Mutating a nanobody against a C-type lysozyme inhibitor domain

Target, a C-type lysozyme inhibitor domain-containing protein from Erythrobacteraceae: MTLIGCSSDPVEDNSTANESSPANEIPKKFHGVFDNSEAGCSFRYSDGRLTIYKDSIVFYESAGDVTGDVVREGDNRIQVSLNMQGEGDTWTDYRSYELSEDGQKLTIKTEDYEFEKIRCP

Starting nanobody: QVQLVESGGALVQPGGSLRLSCAASGFTDGVLLMRWYRQAPGKEREWVAGMLVITKSTSYEDSVKGRFTISRDDARNTVYLQMNSLKPEDTAVYYCNVLADDKYWGQGTQVTVSS

The site lay across strands and loops of the target. It combined exposed tyrosines (Tyr45, Tyr53, Tyr60), a small nonpolar patch (Val58, Ala63), acidic residues (Asp55, Glu61, Asp65) and a glycine-rich turn following Gln85. The nanobody met it with all three binding loops, CDR1 to CDR3, and with framework residues Tyr37 and Trp47. Numbering runs sequentially along each chain, without an antibody scheme.

All structures and changes in binding were computed, and none was checked by experiment. Each variant was made from the working design, the best nanobody up to that point, and compared with it.

Mutating glycine 30 to serine in CDR1 was predicted to be tolerated, with no real change in binding. The glycine only grazed the target's Arg44, and the serine's hydroxyl found no lasting partner. With no advantage to the variant, the starting nanobody remained the working design.

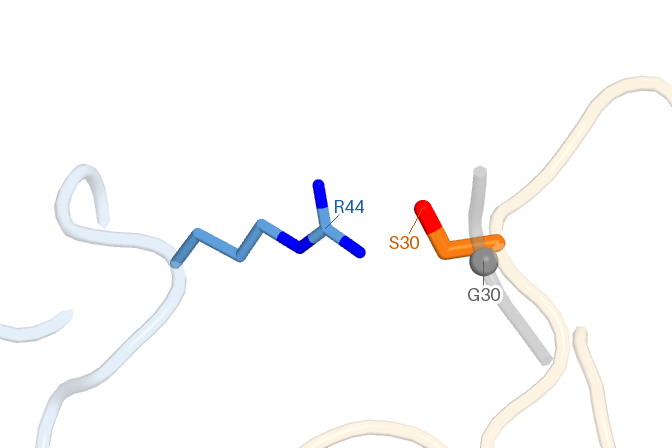
Glycine 30 to serine beside target Arg44, with old side chains gray, new ones orange and target residues blue. Here and below, any dashes link polar atoms that lie close in one sampled model; the text counts only contacts that most of the models share.

Changing aspartate 29 to glutamate, also in CDR1, left predicted binding about the same. The aspartate made a backbone hydrogen bond with the target's Arg44, whereas the longer glutamate held no steady contact. That bond seemed dispensable, and the aspartate stayed.

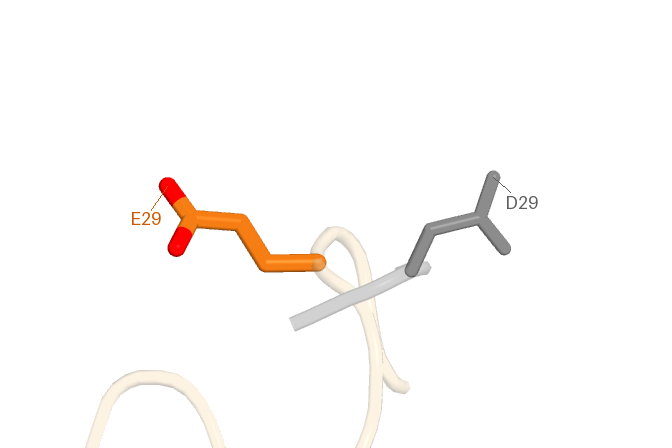
Aspartate 29 to glutamate, with the old binder laid onto the new pose and no target residue close enough to draw.

Serine 59 to isoleucine in CDR2 gave a predicted loss. The serine hydrogen-bonded to the backbone of target Gly86 and Asp89, while isoleucine could only rest against Gln85 and Gly86. The nanobody's neighboring Ser57 and Thr58 also lost their bonds to this turn. A glycine-rich turn exposes polar backbone, which probably suited a small hydroxyl better than a branched hydrocarbon.

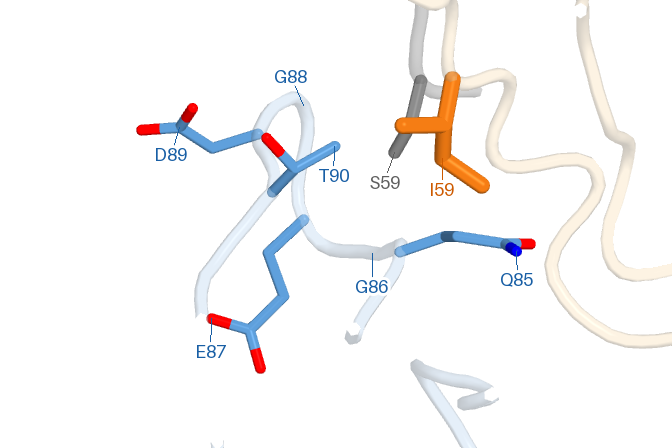
Serine 59 to isoleucine beside target residues Gln85 through Thr90.

Leucine 33 to tyrosine in CDR1 brought a predicted gain. The leucine lay against the target's Ala63. Tyrosine kept that contact and reached on to target Gln85, both touching it and hydrogen-bonding to it. A broad ring with a polar tip plausibly fitted this mixed surface better, and the variant became the working design.

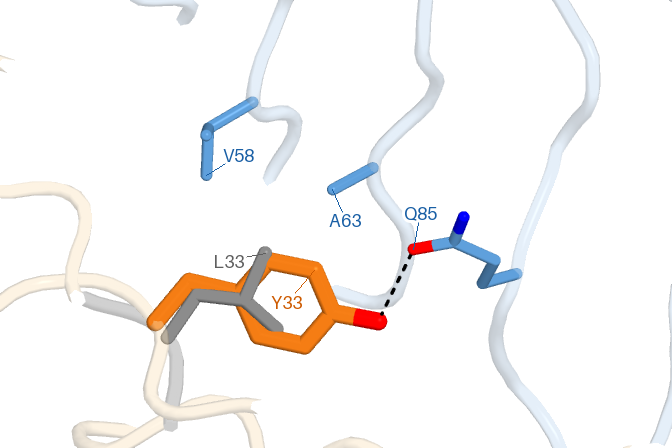
Leucine 33 to tyrosine with target Val58, Ala63 and Gln85.

Combining leucine 32 to glutamine in CDR1 with leucine 52 to threonine and threonine 55 to leucine in CDR2 produced a large predicted loss. No reliable binding arrangement emerged. Leu32 had covered the target's Thr51 and Val58, Leu52 its Glu61 and Ser62, and Thr55 its Tyr60. Making both leucines polar may have removed too much nonpolar contact, though the mutations could not be judged separately.

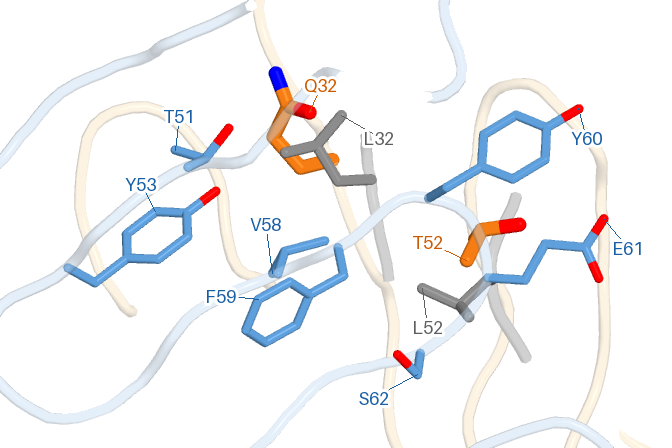
Leucine 52 to threonine and leucine 32 to glutamine, with target residues including Thr51, Val58, Glu61 and Ser62.

Leucine 32 to isoleucine, tyrosine 33 to leucine and, in CDR3, aspartate 101 to glutamate were together predicted to be damaging. Ile32 still reached the target's Val58, and position 101 stayed at the fringe of target Tyr53. Leu33, however, gave up the contact with target Ala63 and the hydrogen bond to Gln85. Since the tyrosine had helped on its own, its removal was the likeliest cause.

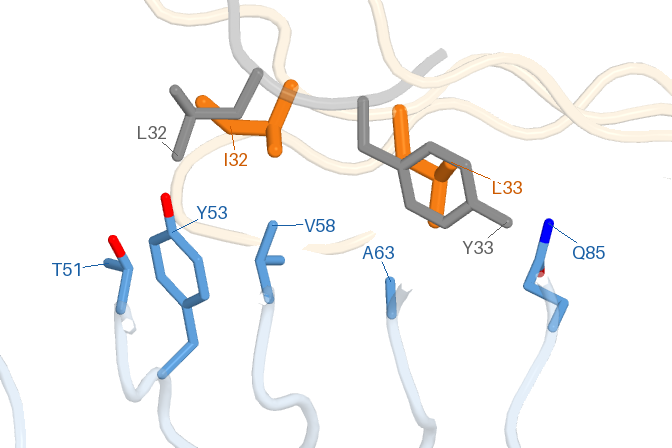
Leucine 32 to isoleucine and tyrosine 33 to leucine, with target Thr51, Tyr53, Val58, Ala63 and Gln85.

Arginine 35 to asparagine in CDR1, with leucine 52 to phenylalanine and isoleucine 54 to alanine in CDR2, was predicted to be advantageous. Asn35 kept the arginine's hydrogen bond to target Gln85 but not its salt bridge to Asp65. Phe52 lay against the target's Tyr60 and Glu61, and the smaller Ala54 still touched its Tyr45. The nanobody's Tyr33 traded its bond to target Gln85 for one to the backbone of Glu61. A better overall fit may have outweighed the lost salt bridge, but no single mutation could be credited. All three entered the working design.

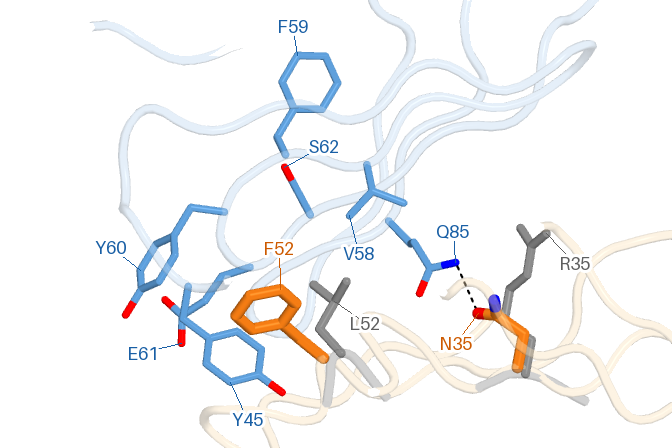
Leucine 52 to phenylalanine and arginine 35 to asparagine, with target residues including Tyr60, Glu61 and Gln85.

A predicted loss followed from aspartate 102 to glutamate in CDR3. Either residue merely brushed the target's Tyr53, so the local contacts did not explain the result. Farther away, the nanobody's Tyr33 let go of target Glu61 and Ser62 and bonded to Gln85 again, suggesting an indirect effect on how the loops sat.

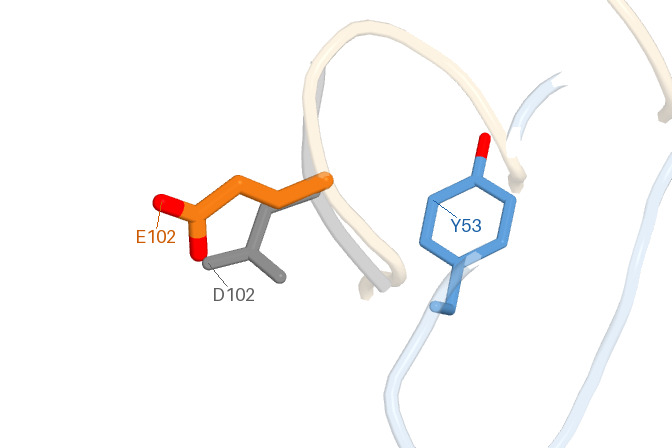
Aspartate 102 to glutamate beside target Tyr53.

Lysine 103 to glutamine in CDR3 caused a large predicted loss, and the complex could no longer be modelled with confidence. The lysine had formed salt bridges to the target's Asp55 and Asp65 and a hydrogen bond to its Ser56. Glutamine can hydrogen-bond but has no charge, so this acidic patch appeared to need a positive partner.

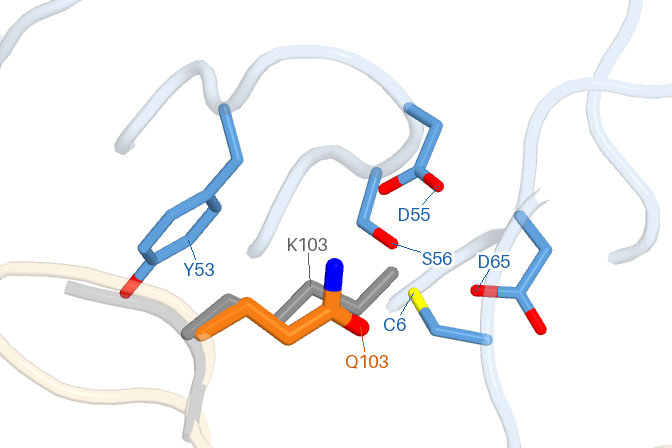
Lysine 103 to glutamine, laid onto the earlier design's pose, with target residues including Asp55, Ser56 and Asp65.

Phenylalanine 52 to methionine and serine 57 to arginine in CDR2, plus leucine 99 to glycine in CDR3, were predicted to be severely damaging. Arg57 gained a salt bridge to target Glu61, but Met52 did not reach Tyr60, and Gly99 had no side chain to cover the target's Tyr53 and Val58. The new charge pair apparently could not make up for the lost packing.

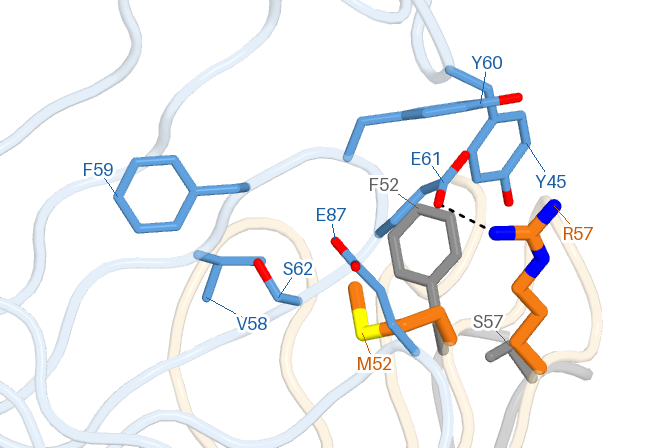
Phenylalanine 52 to methionine and serine 57 to arginine, with target residues including Tyr60, Glu61 and Ser62.

Valine 31 to isoleucine in CDR1 yielded a predicted gain. Both residues made the same backbone hydrogen bond with target Tyr45, so the extra carbon offered no direct explanation. Elsewhere, the nanobody's Tyr33 added a bond to the backbone of target Ser62, and its Lys103 settled against target Tyr53. The isoleucine may have helped to position its loop, and it was carried into the working design.

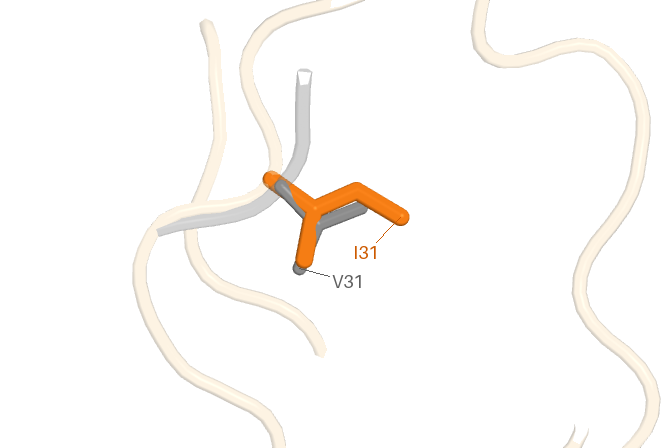
Valine 31 to isoleucine, with no target residue close enough to draw.

Isoleucine 31 to methionine, threonine 55 to methionine and serine 59 to proline together lowered predicted binding. Met31 preserved the backbone bond with target Tyr45. Met55 touched the target's Tyr60 and Glu61 but lacked the threonine's hydrogen bond to Glu61. Pro59, with neither a hydroxyl nor an amide hydrogen, could not donate bonds to the backbone of target Gly86 and Gly88. Either polar loss could have contributed.

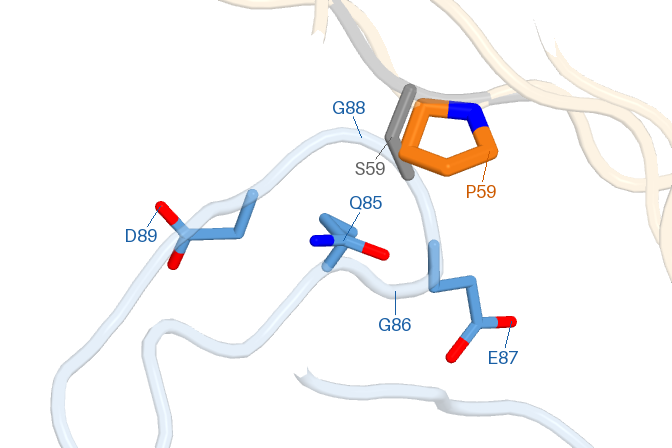
Serine 59 to proline beside target residues Gln85 through Asp89.

In CDR3, leucine 99 to glutamine, aspartate 101 to glutamate and aspartate 102 to leucine led to a large predicted loss. Gln99 still met the target's Tyr53 and Val58, but it set a polar amide on a surface that probably preferred hydrocarbon. Positions 101 and 102 remained marginal, and the nanobody's Tyr33 lost its bonds to target Glu61 and Ser62. The cause could not be narrowed to one mutation.

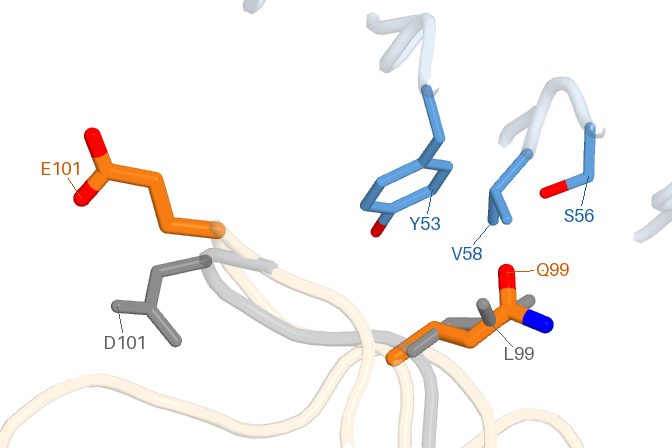
Leucine 99 to glutamine and aspartate 101 to glutamate, with target Tyr53, Ser56 and Val58.

The variant with phenylalanine 52 to tyrosine, serine 59 to threonine and aspartate 101 to leucine was predicted to bind more weakly. The nanobody docked differently. Tyr52 lay on the target's Glu87 and Gly88 instead of Tyr60 and Glu61, Thr59 had no stable partner, and Leu101 met target Arg44 and Tyr45. These contacts reflected the new orientation and said little about each mutation alone.

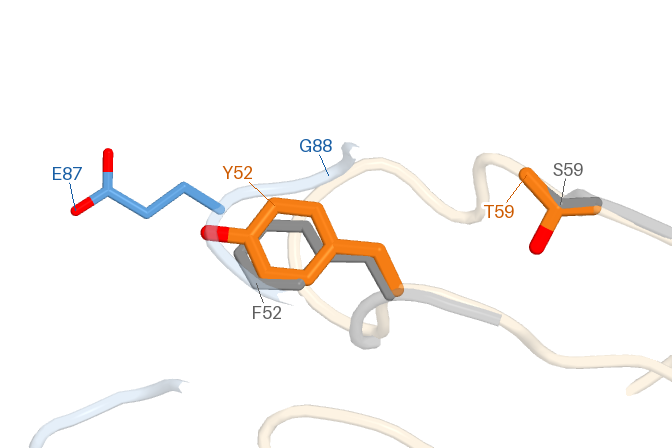
Phenylalanine 52 to tyrosine and serine 59 to threonine near target Glu87 and Gly88, with the old binder laid onto the new pose.

Glycine 30 to serine, tyrosine 33 to arginine and serine 59 to alanine were jointly predicted to be highly damaging. No dependable model of the complex resulted. Tyr33 had spanned the target's Val58, Glu61, Ser62, Ala63 and Gln85, a surface that a flexible, charged arginine would probably cover poorly. Alanine also removed the hydroxyl facing the target's glycine-rich turn. Ser30, tolerated earlier, was the least likely culprit.

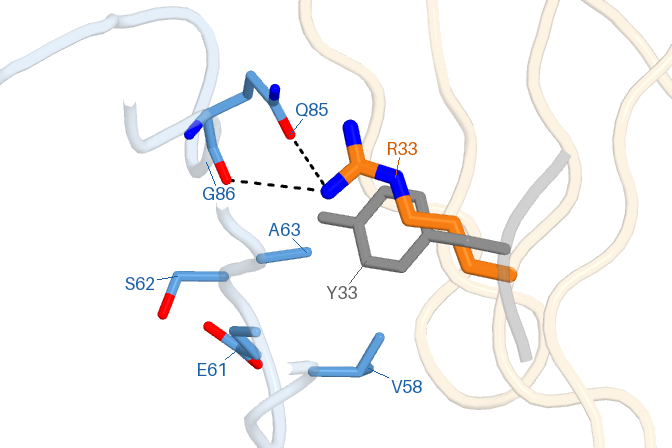
Tyrosine 33 to arginine, with target residues including Val58, Glu61, Ser62, Ala63 and Gln85.

For asparagine 35 to tyrosine, the predicted loss was large. The hydrogen bond to target Gln85 gave way to contact with Ala63, and the nanobody shifted, its Leu32 leaving target Val58 and its Tyr33 leaving Glu61. The rigid ring may have crowded a space that had accepted both asparagine and the flexible arginine.

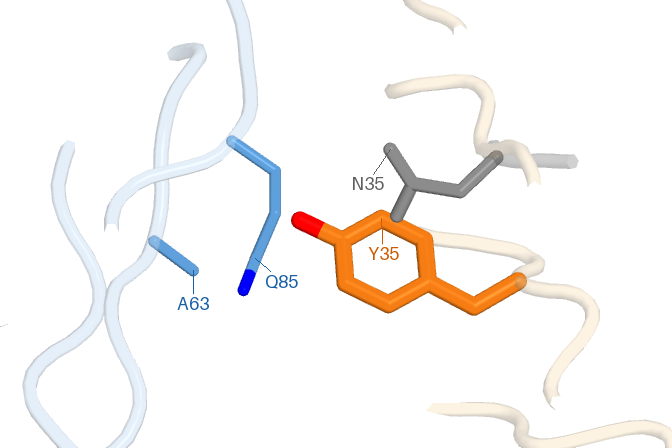
Asparagine 35 to tyrosine with target Ala63 and Gln85.

Asparagine 35 to glutamate sharply reduced predicted binding. The bond to target Gln85 disappeared, and the new carboxylate sat close to the target's Asp65. Repulsion was the likely reason, as the original arginine had formed a salt bridge with that same aspartate.

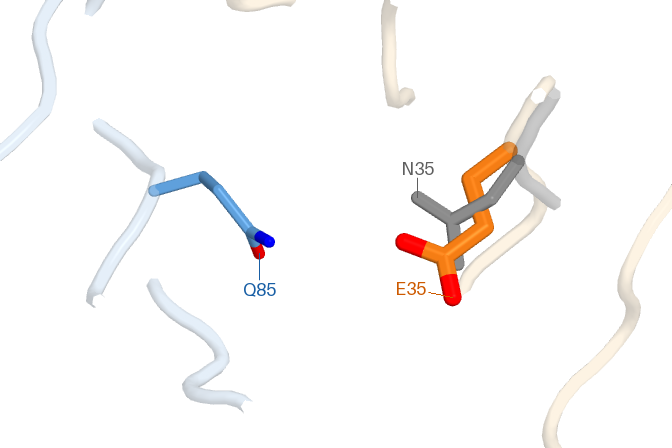
Asparagine 35 to glutamate beside target Gln85.

Aspartate 102 to glutamate, now in the working design containing Ile31, gave a large predicted loss. Again both side chains only skimmed target Tyr53, while the nanobody's Tyr33 lost contact with the target's Val58 and Glu61. The mechanism remained unclear, but a residue that hardly met the target had evidently mattered in the models.

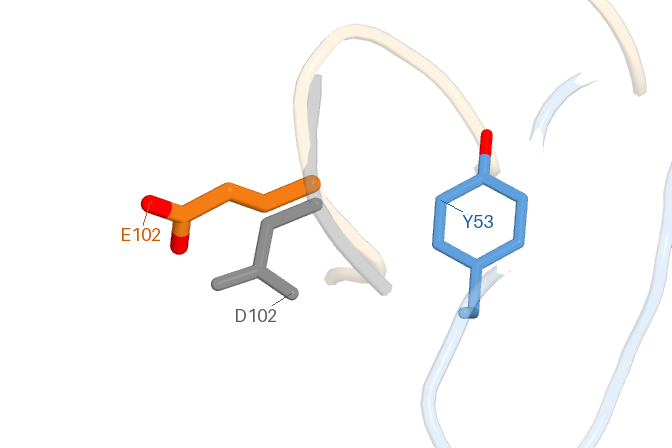
Aspartate 102 to glutamate next to target Tyr53.

The best design overall carried valine 31 to isoleucine, leucine 33 to tyrosine, arginine 35 to asparagine, leucine 52 to phenylalanine and isoleucine 54 to alanine. It was predicted to bind far better than the starting nanobody, with a confidently modelled interface.

Final nanobody: QVQLVESGGALVQPGGSLRLSCAASGFTDGILYMNWYRQAPGKEREWVAGMFVATKSTSYEDSVKGRFTISRDDARNTVYLQMNSLKPEDTAVYYCNVLADDKYWGQGTQVTVSS

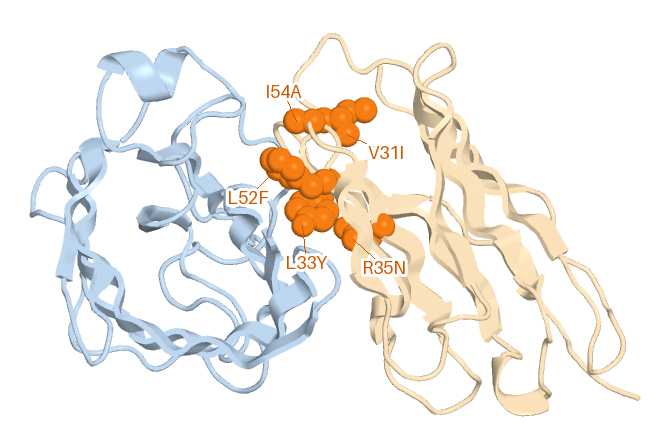
The final complex, with the target pale blue, the nanobody pale orange and side chains that differ from the start as orange spheres.

For this target, the predictions favored a tyrosine at nanobody position 33, lying across target Val58, Ala63 and Gln85 and bonding to the backbone of Glu61 and Ser62. They also favored lysine at 103 against the target's Asp55 and Asp65, and serine at 59 against its glycine-rich turn. Isoleucine was preferred to valine at 31, and aspartate to glutamate at 102, both apparently for indirect reasons.

On evidence from combined mutations, the models favored leucines at 32 and 99 over the target's Val58, phenylalanine at 52 against its Tyr60 and Glu61, and the compact, neutral asparagine at 35 bonding to its Gln85. Framework Tyr37 and Trp47 completed the interface, though neither was varied. The predictions argued against an acid or a bulky ring at 35, against removing the charge at 103 or the hydroxyl at 59, and, less firmly, against polar or tiny replacements for the leucines that covered the target's nonpolar patch.